An antibody Fv against an Acidovorax ArsR family regulator

The surface covered by the binder lay across several helices and adjoining loops of an ArsR family transcriptional regulator from an unclassified Acidovorax. It combined exposed hydrophobic side chains with an acidic stretch and a group of arginines. The binder was an antibody Fv, whose residues are marked HC for the heavy chain and LC for the light chain; unmarked residues belong to the target. Numbering runs sequentially along each chain and follows no antibody scheme. All structures and binding outcomes described here were computational predictions, and none was measured experimentally.

Target sequence, possibly a single domain of the protein: MTRAPALRKLLAVEPLYRDEIFEVMGGQRIHVLQAIDELKRSGDLDTPGGPKHFRCRYRLTPKGRARAFGSPA

Starting Fv: VH: QVHLVQSGSELKKPGASVKVSCKASGYIFTDRFMKWVRQAPGQGLEWMGWINPDTGKLAYAQGFTGRFVFSLDTSVDTAFLEISSLKTEDTGIYYCATDDSDDADSGDNLYLRLGVWGRGTLVTVSS VL: QSVLTQPPSASGTPGQSVNISCSGSSSDTGVFLAYWYQQLPGTAPKLLIYRIRRRASGVPDRFSGSKSDTSASLAISGLRSEDEADYYCATTDISTRSLLFGGGTKLTVL

This is the structural model for those sequences.
């Protein structure tokens, strides 16, 4: 089972830096990275980037927020 | 400098009403949610909910959906908490609080860090 | 239903270190984003730590936060008499979109 649903719920609270995601989620880094990748592929997660990438926080898209609170995708 | 100034202590009898004010200064009032926290005497902190001054949307925590009303007067940057049909168990200190975020993020209604607090309003309900 | 448990009291002597624990009940998500507040006697609460270990503005670096699973810890090193206060952990209850406070820990500096 992927950890993507748990990560989606976490990011619904507020955007987090990458190190915060690892710290909050715990467990093996590879499973957290897989969850991040799954949310990016599904369109639930914005990709950090632009001129402030070293300070970027991961955040849900509007689609991701709707899914985190049980709305139909 | 961000400040929240709350109205003074209130002494009420059961069945009365009270309206606590929280005047904000040092920031754009509509940029940050106003949050309310209760503390009964000798007890811990209890989340009551929030109101968004930009949209008027609000949410009450479980147990605060009846006699408790959040409201605003944006012309004077003030939030209000009104409690009707007061009971002795409503005795406590009522805090307003807002986030200390200076982020430009179009955040969710879930910015729940309470970085700026009012000094609290003591409401005493006694027969 | 999630509950945040803190010891009701803690104590230390000046110059020592103290840890205050905060543990959640079993969570369906296993997710725990912790915040810490200090309440000095007769005053409003003050944000100390947000998002587990970030210090709020003006908070000295002798205050630090950490997390393990559904448990969080506030560490205070170089303990001072002015640190005598109530300390509350908090987290978000994702299912209700609310803040959940722990019961508080009364810290005594002997």

In the starting model, the first and third light-chain loops covered K9, L10, V13 and V24, while the second set its arginines against E14, D19, E20 and E23. The third heavy-chain loop paired its aspartates with R57, R59 and R65 and also lay against E14, P15 and F69. Each mutant was made from, and compared with, the best design up to that point, called the working design.

(1) The mutant carrying HC D103E and LC R53E was predicted to perform worse against the target than the working design. HC D103 had formed a salt bridge with R57, and LC R53 had paired with D19 and E23. The mutant could not be placed reliably, so its contacts were unknown. Reversing a charge beside acidic residues seemed more disruptive than lengthening an aspartate, but the swaps were not tested separately. Both were discarded.

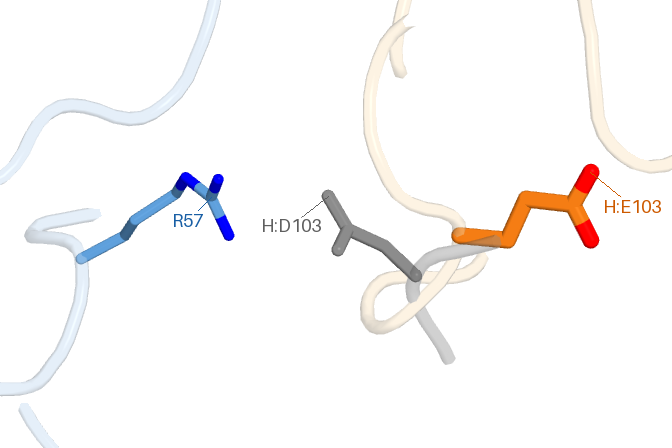
HC D103E beside target R57, with the old side chain in gray, the new one in orange and the target residue in blue. Throughout, dashed lines are the polar contacts of just the one model drawn; some don't hold up in repeat predictions, and the text doesn't count them.

(2) With LC L33R in place, the binder was predicted to underperform the working design. The leucine, in CDR-L1, had rested against L10 and V24, whereas the arginine mutant gave no dependable binding arrangement. A charged group was probably hard to accommodate on this hydrophobic patch, and the swap was dropped.

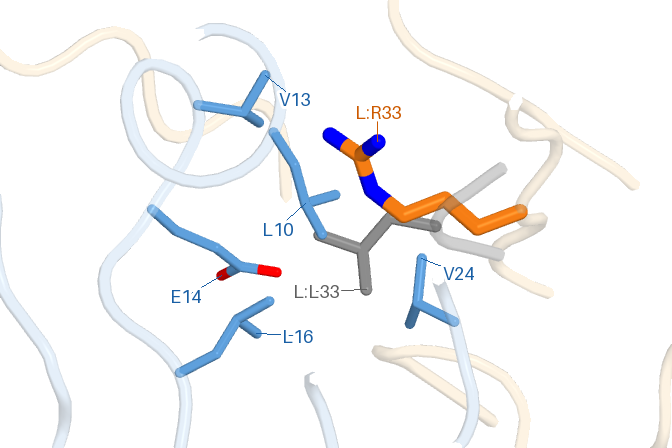
LC L33R with target L10, V13, E14, L16 and V24.

(3) HC Y111L together with LC L33M gave a better predicted binder. In CDR-H3, the tyrosine had lain against E14 and P15, while the leucine replacing it only grazed V13. LC M33 kept the contacts with L10 and V24 and also reached V13 and L16. The longer, flexible methionine may have fitted the hydrophobic patch more fully, although neither swap could be credited alone. Both entered the working design.

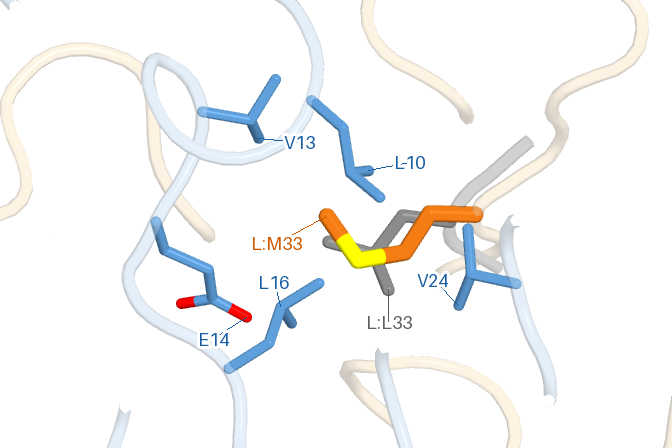
LC L33M with target L10, V13, E14, L16 and V24.

(4) In the LC T92F mutant, predicted engagement with the target weakened. The threonine, in CDR-L3, had contacted V13; the phenylalanine touched both V13 and F69, and LC V31 gained a contact with K9. These additions did not explain the decline, though the ring may have been too bulky to sit comfortably. The swap was not kept.

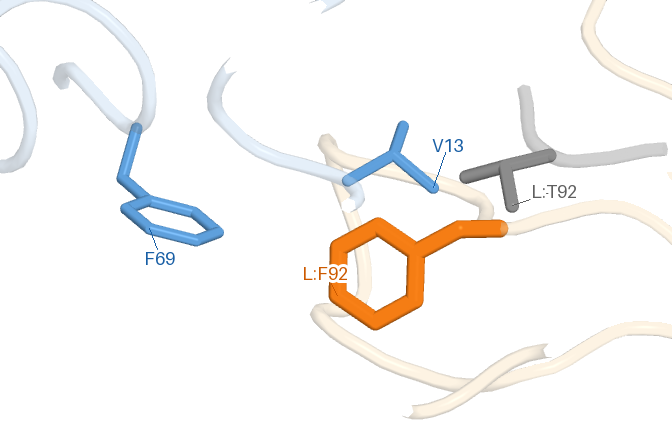
LC T92F with target V13 and F69.

(5) When introduced into this binder, LC G30S impaired predicted binding. The CDR-L1 glycine had made only glancing contact with R3, V24 and M25. Serine did the same and also brushed A6, while HC D103 settled against R57. The contacts offered no clear cause, but the loop may have needed the backbone freedom of glycine, which was retained.

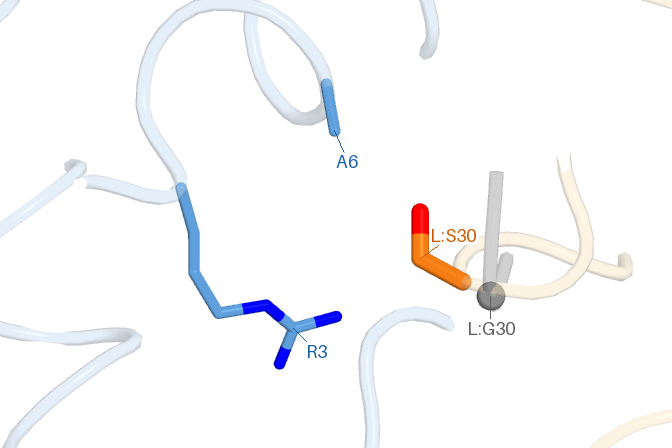
LC G30S with target R3 and A6.

(6) When LC F32Y was modeled, the complex with the target was destabilized. Both aromatic residues at this CDR-L1 position merely skimmed V24, so the added hydroxyl gained no evident partner on the target. Direct contacts left the loss unexplained, and the phenylalanine stayed.

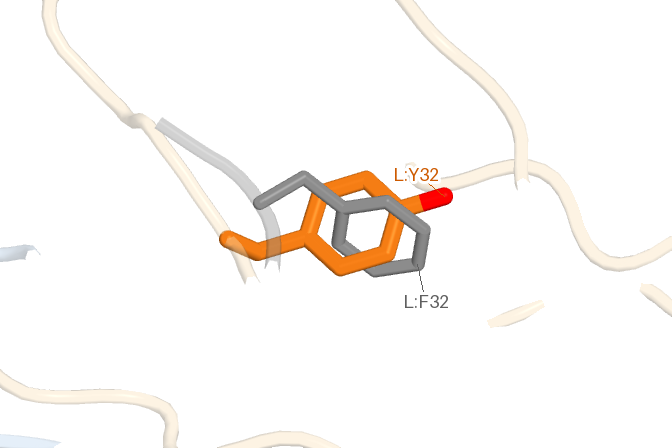
LC F32Y, with the old binder laid onto the new pose and no target residue near enough to be drawn.

(7) Against the target, the LC R51P mutant was predicted to perform about on par with the working design. The CDR-L2 arginine had contacted E14, L16 and E20 and formed salt bridges with the glutamates, but it also sat near the like-charged R57. Proline kept only the packing against L16 and E20. Elsewhere, HC F33 and HC W50 met A73, and HC N52 hydrogen-bonded to its backbone. These gains, and relief from repulsion, may have offset the lost salt bridges. The working design was left unchanged.

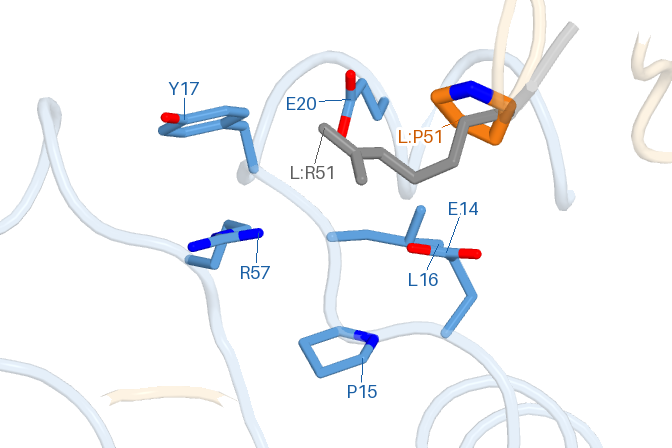
LC R51P with target E14, P15, L16, Y17, E20 and R57.

(8) With LC R54W in place, the modeled binder fell short of the working design. The salt bridge from this CDR-L2 arginine to E20 gave way to a hydrogen bond from tryptophan, and HC L110 gained contact with E14. A neutral indole was probably a poorer partner for the carboxylate than a positive charge had been. The swap was discarded.

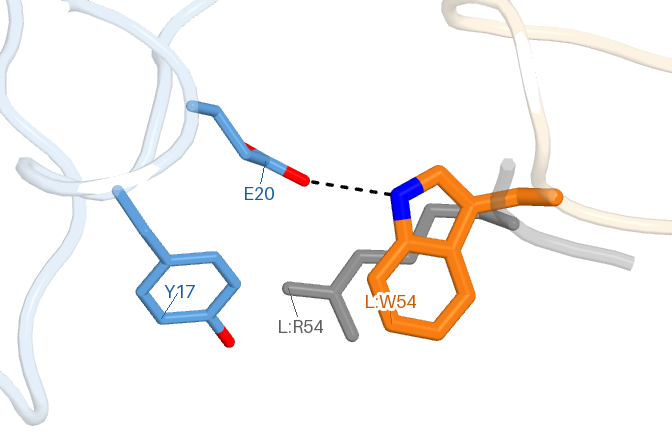
LC R54W with target Y17 and E20.

(9) HC L112Y combined with HC R113K produced a far worse predicted binder. Within CDR-H3, HC L112 had rested on V13 and HC R113 had lightly touched E14. No reliable complex emerged for the mutant. Tyrosine may have crowded V13, or lysine may have failed to stand in for the arginine, but their effects could not be separated. Neither swap was kept.

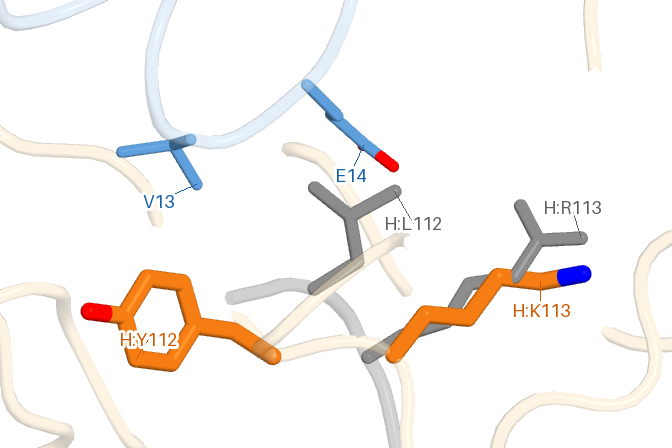
HC L112Y and HC R113K with target V13 and E14, the mutant being laid onto the earlier design's pose.

(10) In the LC T92V mutant, predicted engagement with the target strengthened. Valine contacted V13 as threonine had, and HC R113 gained a salt bridge with E14. Exchanging a hydroxyl for a methyl group preserved the branched shape while presenting a wholly nonpolar surface. Taken with the poorer result for phenylalanine, this suggested that the site preferred a side chain both hydrophobic and compact. The swap joined the working design.

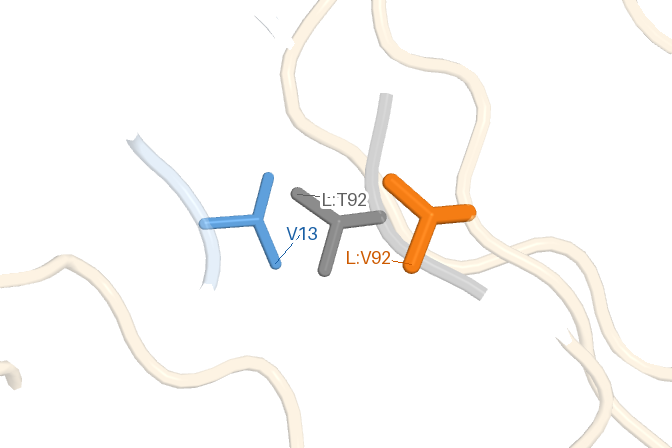
LC T92V with target V13.

(11) Once introduced, LC R97L improved predicted binding to the target. The CDR-L3 arginine had lain against F69, and leucine held that contact while adding K9. HC L111 also shifted its packing from E14 to V13 and F69, and HC L110 came against E14. Leucine plausibly suited the aromatic ring and the aliphatic stem of K9, without bringing a positive charge near that lysine. The swap was carried forward.

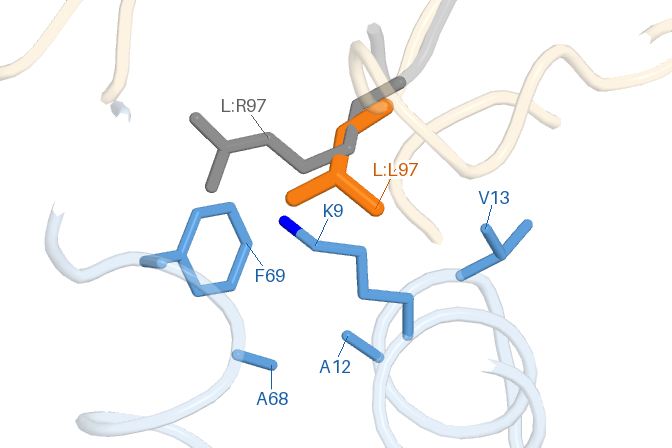
LC R97L with target K9, A12, V13, A68 and F69.

(12) When HC F33D was modeled, the complex became less stable. The CDR-H1 phenylalanine had packed against F69, whereas aspartate made no lasting target contact, and HC W50 lost F69 as well. HC L110 traded its E14 contact for a main-chain hydrogen bond with A12, and HC L111 moved its packing from V13 to E14. The likeliest cause was the loss of aromatic cover around F69. The swap was dropped.

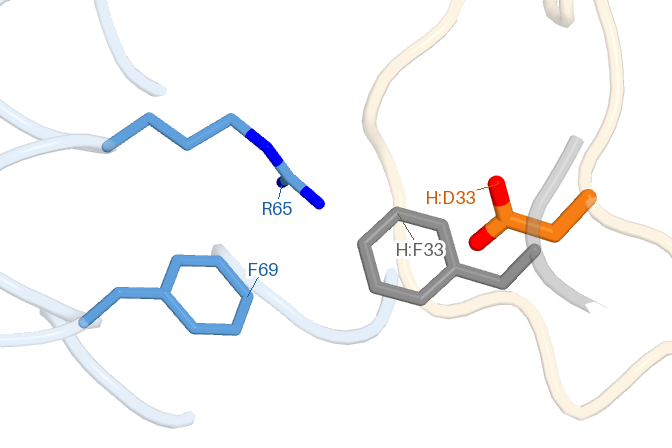
HC F33D with target R65 and F69.

(13) The LC M33S mutant was predicted to perform worse against the target than the working design. Methionine at this stage spanned L10 and V24, but serine reached only V24. HC R113 no longer lay near the like-charged R57, which evidently did not compensate. Along with the earlier arginine result, this suggested that the position needed a sizeable nonpolar side chain. Methionine was retained.

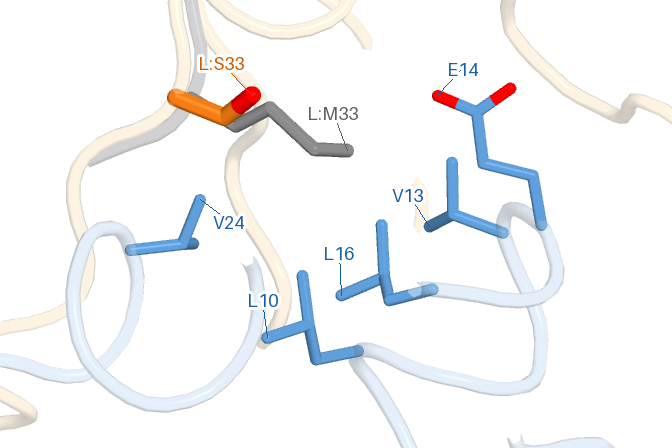
LC M33S with target L10, V13, E14, L16 and V24.

(14) With LC I94V in place, the binder roughly matched the working design in predicted binding. The CDR-L3 isoleucine had covered A6, K9 and L10, and the shorter valine kept K9 and L10. LC V31 also lost contact with M25. The contacts with A6 and M25 thus appeared to contribute little, but the swap offered no gain and was not adopted.

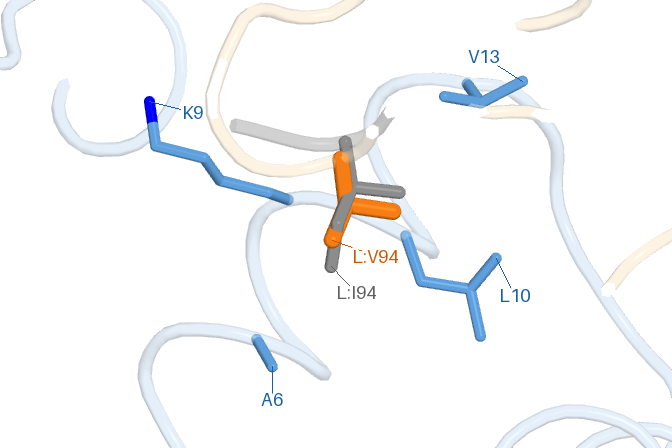
LC I94V with target A6, K9, L10 and V13.

(15) HC L112S paired with LC F32I yielded a far worse predicted binder. Serine only brushed V13, where leucine had packed, and isoleucine made no stable target contact, losing the main-chain hydrogen bond between LC F32 and V24. LC T29 lost its backbone hydrogen bond to R3, and LC V31 moved from L10 to V24. LC L97 gained A12, and HC R113 drew away from R57. Thinner cover of V13 and a displaced CDR-L1 could each have contributed, and neither swap was isolated. Both were discarded.

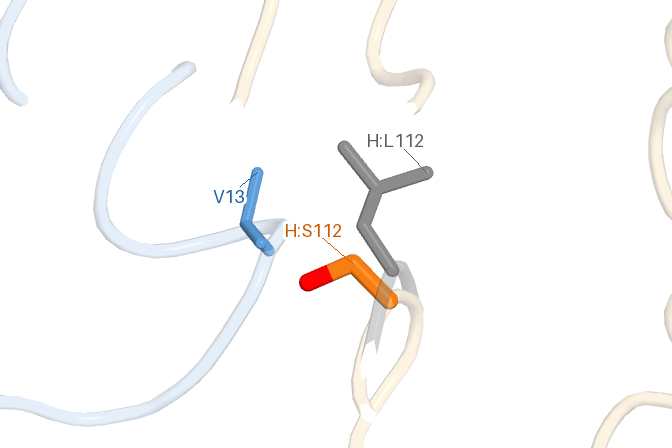
HC L112S with target V13.

The best design overall carried HC Y111L, LC L33M, LC T92V and LC R97L. It was predicted to bind far better than the starting Fv, and its interface was modeled with confidence.

Final Fv: VH: QVHLVQSGSELKKPGASVKVSCKASGYIFTDRFMKWVRQAPGQGLEWMGWINPDTGKLAYAQGFTGRFVFSLDTSVDTAFLEISSLKTEDTGIYYCATDDSDDADSGDNLLLRLGVWGRGTLVTVSS VL: QSVLTQPPSASGTPGQSVNISCSGSSSDTGVFMAYWYQQLPGTAPKLLIYRIRRRASGVPDRFSGSKSDTSASLAISGLRSEDEADYYCATVDISTLSLLFGGGTKLTVL

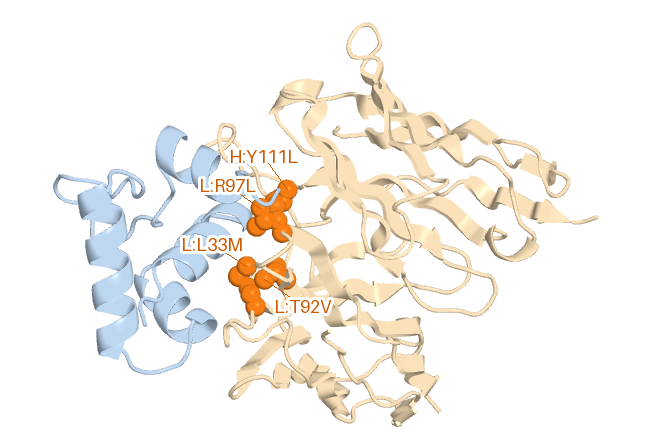
The whole final complex, with the target in pale blue, the binder in pale orange and the side chains that differ from the start as orange spheres.

Taken together, the predictions favored well-fitted nonpolar cover of L10, V13, V24 and F69. This meant a sizeable hydrophobic residue such as methionine at LC 33, a compact valine at LC 92, leucine in preference to arginine at LC 97, and phenylalanine at HC 33, which shared F69 with HC W50. LC 94 accepted either isoleucine or valine. Leucines at HC 111 and HC 112 also covered V13, although both positions were changed only in paired swaps.

Around this hydrophobic center, the favored design matched the target's charges. LC R53 and LC R54 faced E23 and E20, HC R113 faced E14, and HC D105 and HC D108 met the basic patch of R57 and R59. LC R51, which lay near both acidic and basic residues, could give way to proline with little predicted change. The predictions disfavored charged or small polar residues on the hydrophobic patches, a bulky ring at LC 92, and loss of the positive charge at LC 54 or, less certainly, its reversal at LC 53. They also favored leaving LC G30 and LC F32 in place, even though their side-chain contacts gave little sign of why.